Engineer: How does a small protein grip a site that mixes aromatic rings, an exposed strand edge and charged side chains? The target is hydroxyacylglutathione hydrolase from Candidatus Riesia pediculischaeffi.

Target sequence: MPGHTSGHLLYYEKPYLFCGDTLFSGGCGKIFEGTTQQMFRSILLIKSFPQNTLICCAHEYTVKNLKFAKLLLPNDNHIKRYLDHSQKRVSKFLPTVPSTLEVEKKINIFLRCGDENIRRSLKKVGIEWRGIDSLKTGEHETFSILRKMRDRF

Starting binder, 88 residues: MRAILEFFPASPDPGNPSSFFAYIFIMAELIFKRNKKSPRDLAEIFWAFFTEFSKYGSKLDRKSRKEVYKEFKHLMRKFGFNFKVIRI

This is the structural model for those sequences.
């Protein structure tokens, strides 16, 4: 199984980050081995790279990932615009990856687990939050819920 | 990753380090011409190596896999690239 197991390696040479199946444009990888905590830590590490970092992920799931994100954040202009942009690129047989980390921080909900709008959307669908009163204690729980929801999408 | 497949006519033979050296040679040739390539094009070249290394390199024993990566790293240094490995 390519890149979906624990013990993943990143390969970095500015501006290139080869992140395998850890992060995709608009999404993150499934968890086959390991824990959501391990994946969340890996996502946070990637988030810490320079803004101009190119996310050289193993697969292009951009349109499907952004359709999922749009369900959660239908009024988010960054997600709306980037989904339209990505659909136009795909229609012209042009790639949507790599993306920049700067863009991913705006459109990738797995990099936005502290975002109040995501928390509000999940409350609307009746999801109870451990640590809703604390933003910091809720980010890993938000990540875990988003990953489970994306798995079922 | 349509463009990556167009640059490499065949996948390496799983479990055979010589096929990875062929990929490294092709990659060096393409990077040698890189002054006309965008960051996107260079990413595609590195993608081809890392994709095949991840997919088929797992079939190599540990020593052979380290040697393939060492050769990749030595060759890339000639072109000014020094990839860091980060374990997650």
């Amino acid at each position: 199984m390519p890149g979906h197991t624990s013990g993943h390696l990143l390969y970095y040479e500015k501006p290139y980050l080869f992140c395998g199946d850890t992060l995709f444009s608009g999404g993150c990888g499934k968890i086959f081995e390991g824990t959501t905590q391990q994946m969340f830590r890996s996502i946070l590490l990637i988030k810490s790279f320079p803004q101009n970092t190119l996310i050289c992920c193993a697969h292009e799931y951009t349109v499907k990932n952004l359709k999922f994100a749009k369900l959660l954040l239908p009024n988010d202009n960054h997600i709306k615009r980037y989904l339209d942009h990505s659909q136009k690129r795909v229609s012209k047989f042009l790639p949507t990856v790599p993306s920049t980390l700067e863009v991913e921080k705006k459109i990738n909900i797995f990099l936005r687990c502290g975002d109040e709008n995501i928390r509000r959307s999940l409350k609307k669908v009746g999801i109870e939050w451990r640590g809703i009163d604390s933003l910091k204690t809720g980010e890993h729980e938000t990540f875990s819920i988003l990953r489970k929801m994306r798995d079922r999408f | 990753m349509r463009a990556i497949l167009e640059f490499f006519p065949a996948s390496p033979d799983p479990g055979n380090p010589s096929s990875f050296f062929a990929y490294i040679f092709i990659m060096a040739e393409l990077i040698f011409k890189r002054n006309k390539k965008s960051p996107r094009d260079l990413a595609e070249i590195f993608w081809a190596f890392f994709t095949e290394f991840s997919k088929y390199g797992s079939k190599l024993d540990r020593k052979s896999r380290k040697e393939v990566y060492k050769e990749f790293k030595h060759l890339m240094r000639k072109f000014g690239f020094n990839f860091k490995v980060i374990r997650i």

Analyst: The binder's final strand pairs with the target backbone around His8, Leu10 and Tyr12, while its third helix lies over the target's Tyr11, Tyr16 and Phe18. All structures and binding outcomes here are computer predictions, not measurements.

Engineer: What does the binder mutation T51R do to binding?

Analyst: It weakens predicted binding. The binder's Thr51, in the third helix, has no stable target contact, and the mutant has no reliable pose. A long, charged arginine may be hard to accommodate, but the contacts don't establish a cause. The starting design stays the current lead.

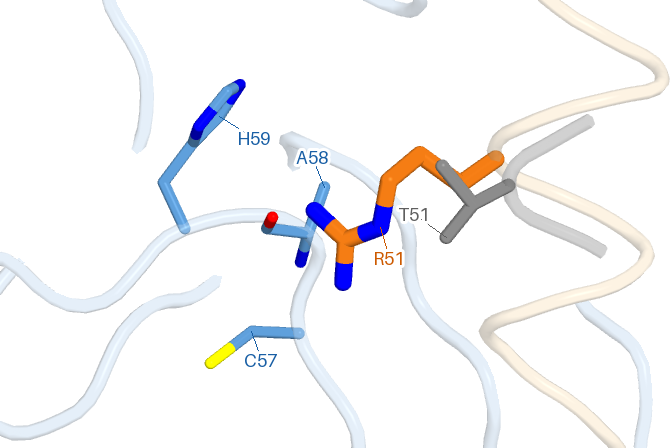
T51R overlaid on the earlier pose near the target's Cys57, Ala58 and His59, with the old side chain gray, the new one orange and target residues blue. The close-ups each come from a single predicted structure, whose polar contacts are dashed; the text follows the consensus of the predictions, so the two can differ.

Engineer: Does F46Y+R87Y weaken or strengthen binding?

Analyst: It weakens it greatly in the prediction, leaving no dependable pose. The binder's Phe46 rests against the target's Tyr16 and Phe18, and its strand residue Arg87 against the target's Leu9. An added hydroxyl might fit poorly among those rings, though either mutation could be responsible.

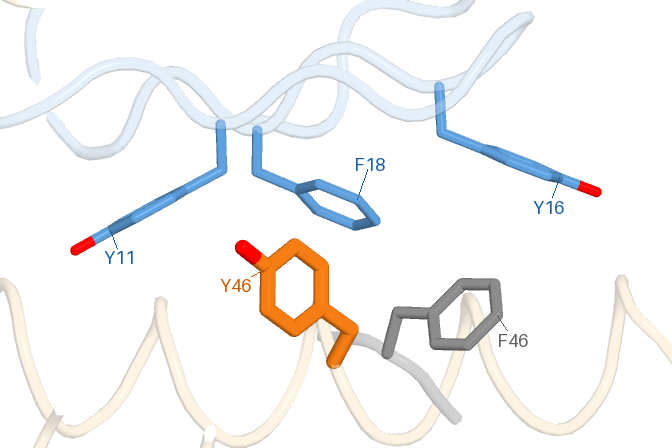
F46Y with the target's Tyr11, Tyr16 and Phe18.

Engineer: Is binding impaired by R40Q+A43K+F46L+V85I?

Analyst: Yes, severely, by prediction, and the pose becomes uncertain. The binder's Arg40 hydrogen-bonds to the target's Val97 backbone, Ala43 and Phe46 meet the target's Tyr16, and Val85 lies on the target's Leu9 and Tyr11. Helix and strand contacts change together, so I can't single one out.

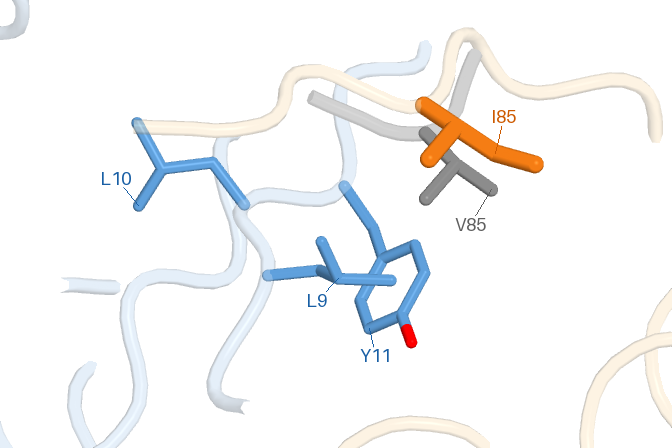
V85I with the target's Leu9, Leu10 and Tyr11.

Engineer: Does F83K make the binder stick better?

Analyst: No, predicted binding is much worse. The binder's Phe83, in the loop before the final strand, nestles against the target's Tyr11, Tyr12, Glu13 and Phe18. With lysine there is no convincing pose, suggesting that this spot needs nonpolar packing despite the nearby glutamate.

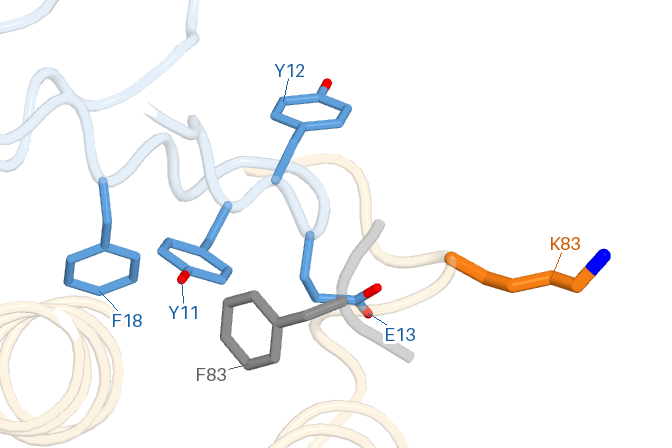
F83K overlaid on the earlier pose with the target's Tyr11, Tyr12, Glu13 and Phe18.

Engineer: What does P39K+W47Y+F50H+F72A do?

Analyst: It strengthens predicted binding greatly and becomes the current lead. In the third helix, the binder's Pro39 made a backbone hydrogen bond to the target's Tyr16. Lys39 instead forms a salt bridge with the target's Glu13 and hydrogen-bonds to its Lys14 backbone. The binder's Tyr47 keeps tryptophan's packing on the target's Phe18, Cys56, Cys57 and Pro98, and its bond to the Cys57 backbone, but loses Val97. The binder's His50 still meets the target's Tyr11 and Phe18, and adds a hydrogen bond to the Gly20 backbone that phenylalanine's ring cannot make. Binder position 72 has no lasting contact before or after.

The new polar pairings plausibly help, but no mutation is isolated, and the pose shifts too. The binder's Phe81 now reaches the target's Tyr16, for example, while its Phe46 leaves that ring.

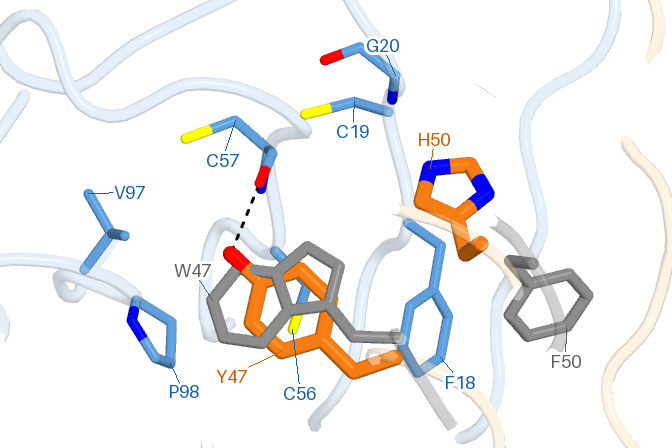
W47Y+F50H with the target's Phe18, Gly20, Cys56, Cys57, Val97 and Pro98.

Engineer: Does T51E+S54R weaken or strengthen that lead?

Analyst: It sharply weakens computed binding, with no trustworthy pose. The binder's Thr51 and Ser54 only graze the target, around Ala58. Larger, charged side chains may crowd this stretch of helix, which would also fit T51R.

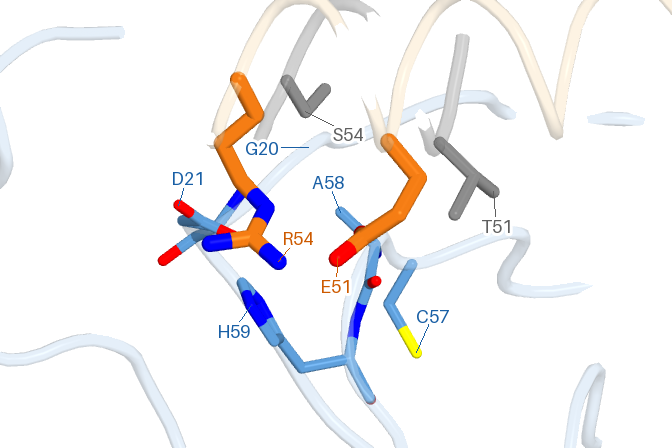
T51E+S54R overlaid on the earlier pose with the target's Gly20, Asp21, Cys57, Ala58 and His59.

Engineer: Is binding impaired by R2E+A43S+Y47H+I86Q?

Analyst: Yes, heavily, in the model, which settles on no clear pose. The binder's Arg2 forms a salt bridge with the target's Glu60, so glutamate could repel it. The other mutations shrink the binder's ring at 47 and add polarity where its Ala43 meets the target's Tyr16 and its Ile86 meets the target's Phe49. Any of these could contribute.

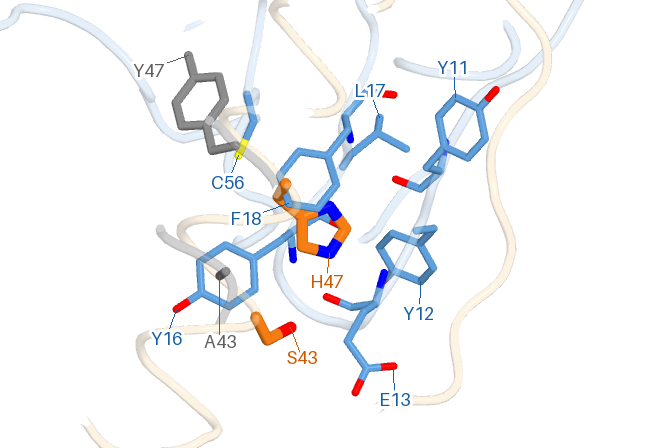
A43S+Y47H overlaid on the earlier pose with target residues including Tyr16, Phe18 and Cys56.

Engineer: Does F81W+F83D improve binding?

Analyst: No, it is predicted to be far worse, with no reliable placement. The binder's Phe81 lies against the target's Glu13, Tyr16 and Phe18, and its Phe83 against Tyr11. Aspartate brings charge to the spot where lysine fared badly, though tryptophan's bulk may also matter.

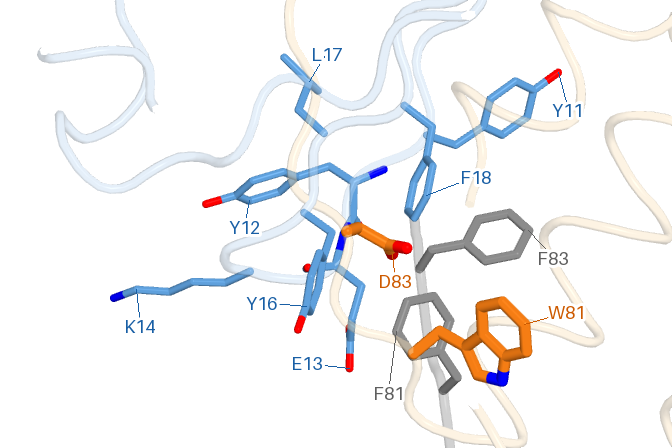
F81W+F83D overlaid on the earlier pose with the target's Tyr11, Glu13, Tyr16 and Phe18.

Engineer: What does K39M+A43F+N82D+I88E do?

Analyst: It greatly weakens modelled binding, and the pose is unresolved. Methionine cannot keep the binder's Lys39 salt bridge, and phenylalanine adds bulk against the target's Tyr16. The binder's Asp82 brings negative charge near the target's Glu13, while Glu88 replaces an isoleucine touching the target's Leu10 and Leu45. All are plausible liabilities.

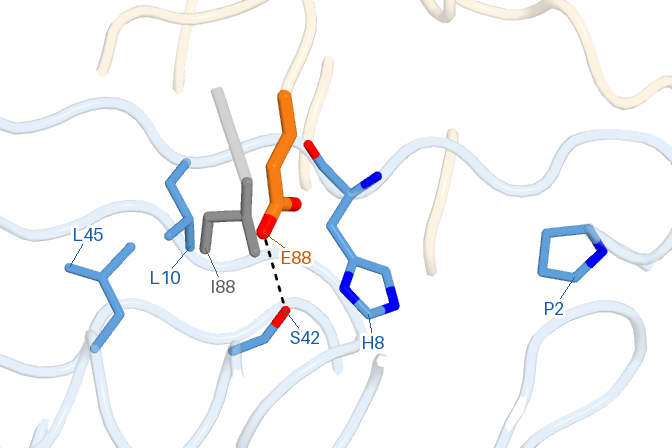
I88E with the target's His8, Leu10, Ser42 and Leu45.

Engineer: Does A43R+F46D+G80S+F83M weaken or strengthen binding?

Analyst: It weakens it drastically in the prediction, leaving no credible pose. The binder's Ala43 and Phe46, which touch the target's Tyr16 and Phe18 respectively, become charged, probably a poor match for that surface. That obscures any effect of replacing the binder's Gly80, which skims the target's Glu13, or its Phe83 on Tyr11.

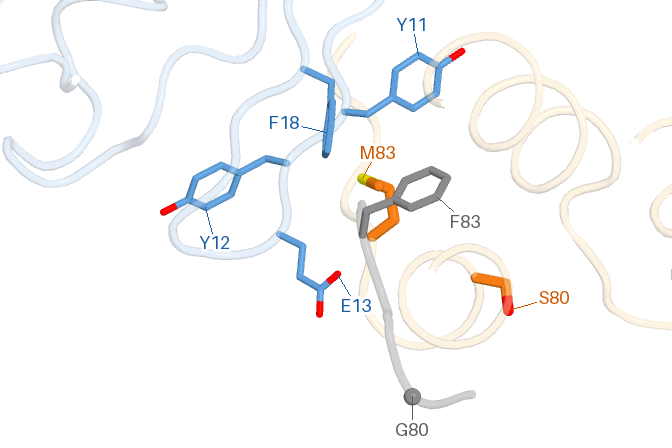
G80S+F83M with the target's Tyr11, Tyr12, Glu13 and Phe18.

Engineer: Is binding impaired by I88Q?

Analyst: Yes, the predicted loss is large. The binder's terminal Ile88 sits against the target's Leu10, Ser42 and Leu45, with a backbone hydrogen bond to His8. Glutamine gives these up for a hydrogen bond to the target's Ser42, and the binder's Ile86 picks up Leu10. Apparently that cannot replace a hydrophobic anchor at the strand's end.

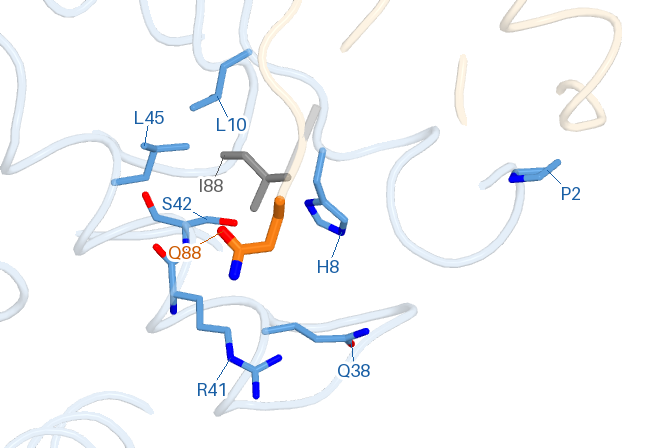
I88Q with target residues including His8, Leu10, Ser42 and Leu45.

Engineer: Does K39F+F83K make it stick better?

Analyst: No, computed binding is much worse, without a dependable pose. Phenylalanine at binder position 39 cannot pair with the target's Glu13, and Lys83 puts charge against the target's Tyr11. F83K alone was damaging in the starting design, so this says little about position 39.

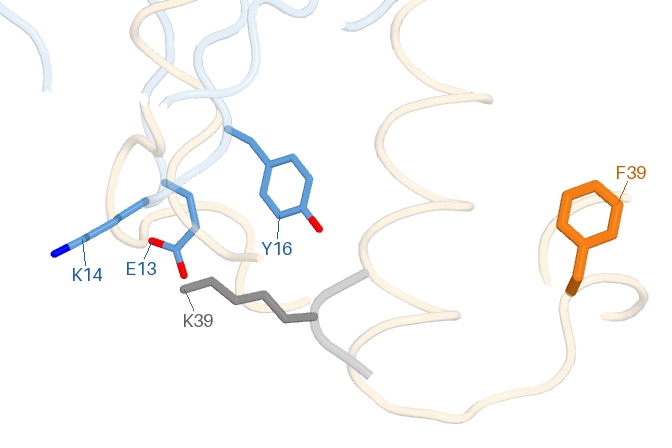
K39F overlaid on the earlier pose with the target's Glu13, Lys14 and Tyr16.

Engineer: What does K66D do?

Analyst: It strengthens predicted binding and joins the current lead. The binder's Lys66, in the fourth helix, had no persistent contact, and aspartate only brushes the target's Leu9 and Tyr11. Elsewhere, the binder's Arg62 gains contact with the target's Gly7, while its Lys55 leaves the target's His59. These small changes don't clearly explain the gain.

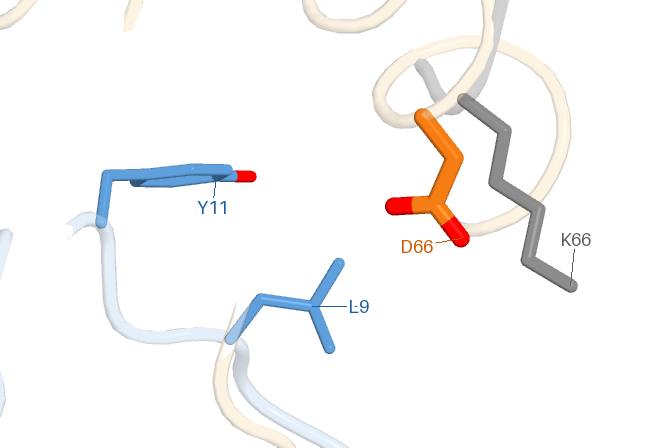
K66D with the target's Leu9 and Tyr11.

Engineer: Does K73V+F83I weaken or strengthen binding?

Analyst: It strengthens it in the model, and both mutations enter the current lead. The binder's Lys73 had no regular contact, whereas Val73 reaches from the fourth helix onto the target's Tyr11. The binder's Ile83 keeps Tyr11 but gives up phenylalanine's contacts with the target's Tyr12 and Glu13. The binder's Asn82 regains a backbone hydrogen bond to Glu13, although its His50 leaves Tyr11 and its Arg62 leaves the target's Gly7. Branched nonpolar side chains seem to suit the tyrosine ring, but their separate effects are unknown.

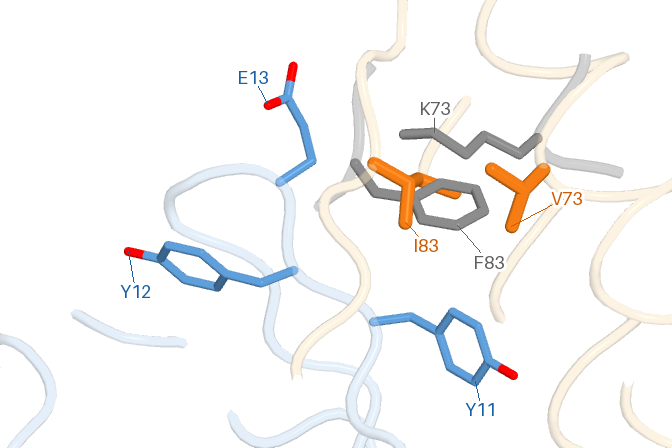
K73V+F83I with the target's Tyr11, Tyr12 and Glu13.

Engineer: Is binding impaired by F81N?

Analyst: Yes, predicted binding falls steeply. The binder's Phe81 spans the target's Glu13, Tyr16 and Phe18, whereas asparagine just grazes Glu13. The salt bridge from the binder's Lys39 disappears too, so the ring may both cover the aromatic patch and steady the neighboring charge pair.

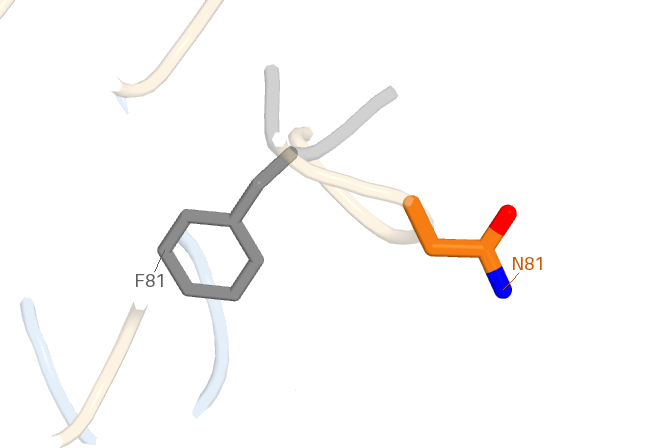
F81N with the earlier binder overlaid on the new pose, and no target residue close enough to draw.

Engineer: Does K39S+F46H+Y47V+V85E improve binding?

Analyst: No, it is expected to be far worse, and no clear pose emerges. The binder loses its charge at 39 and its ring at 47, makes its Phe46 contact with the target's Tyr11 and Phe18 more polar, and puts glutamate against the target's Leu9 and Tyr11. The damage can't be apportioned.

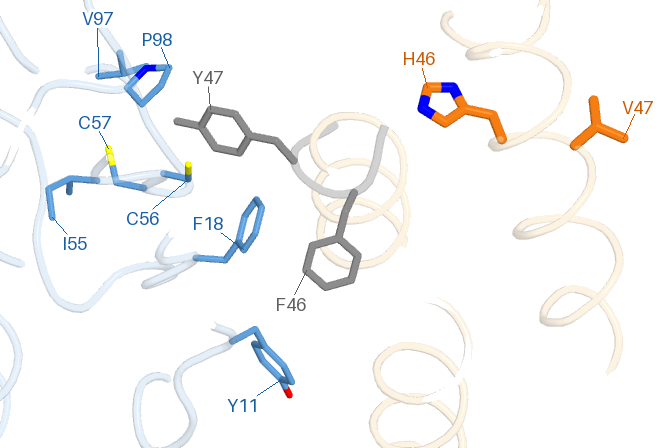
F46H+Y47V overlaid on the earlier pose with the target's Tyr11, Phe18, Cys56, Cys57 and Pro98.

Engineer: What does R62H+R65Q+F81L+K84I do?

Analyst: It weakens predicted binding. In the fourth helix, the binder's Arg62 skimmed the target's Thr5 and Arg65 had no firm contact; His62 now meets the target's His4, and Gln65 brushes its Ser6. The binder's Ile84 keeps the backbone pairing with the target's Tyr12. Its Leu81 retains the target's Glu13 but loses Tyr16 and Phe18, the likeliest cost given F81N, though that isn't isolated here.

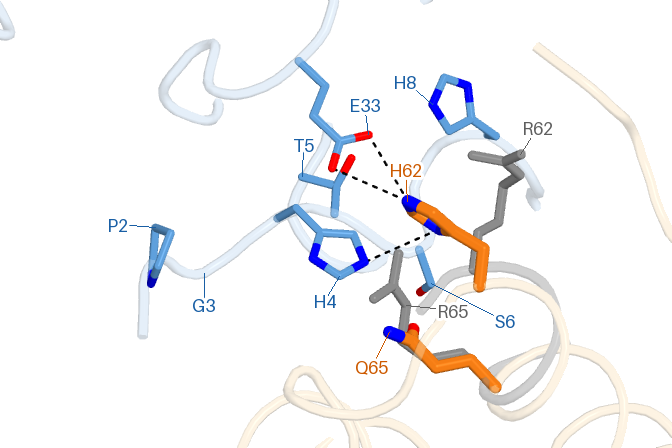
R62H+R65Q with target residues including His4, Thr5 and Ser6.

Engineer: Which design is best overall, and what does this target want?

Analyst: The best carries P39K+W47Y+F50H+K66D+F72A+K73V+F83I, with a confidently modelled interface and far better predicted binding than the start.

Final binder: MRAILEFFPASPDPGNPSSFFAYIFIMAELIFKRNKKSKRDLAEIFYAFHTEFSKYGSKLDRKSRDEVYKEAVHLMRKFGFNIKVIRI

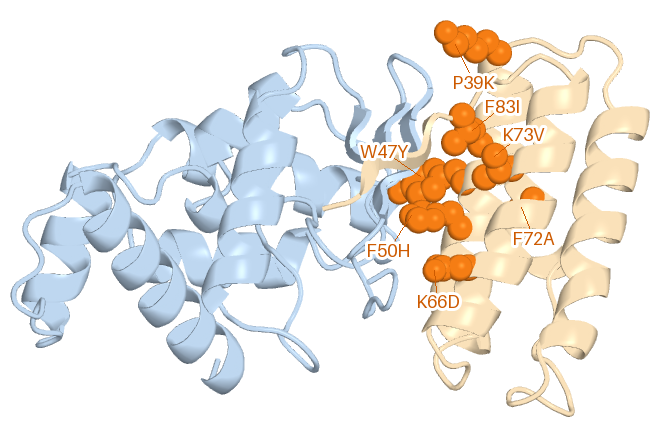
The final complex, with the target pale blue, the binder pale orange and side chains that differ from the start as orange spheres.

Analyst: The predictions favor a binder strand paired with the target's backbone through positions 84, 86 and 88, with nonpolar side chains alongside. Single mutations give the clearest support for an aromatic ring at binder position 81, a hydrophobic residue at 83 and an aliphatic anchor at 88. Aspartate at 66 is also favored, for unclear reasons.

Evidence from combined mutations favors the binder's Phe46, Val73 and Val85 around the target's Tyr11, and a small residue at 43. It also favors Tyr47 and His50, which combine ring packing with hydrogen bonds to the target's backbone, and positive charges at 2 and 39 facing the target's Glu60 and Glu13. The predictions disfavor long, charged side chains around binder position 51, charge against the aromatic patch, and trading hydrophobic packing for a lone hydrogen bond.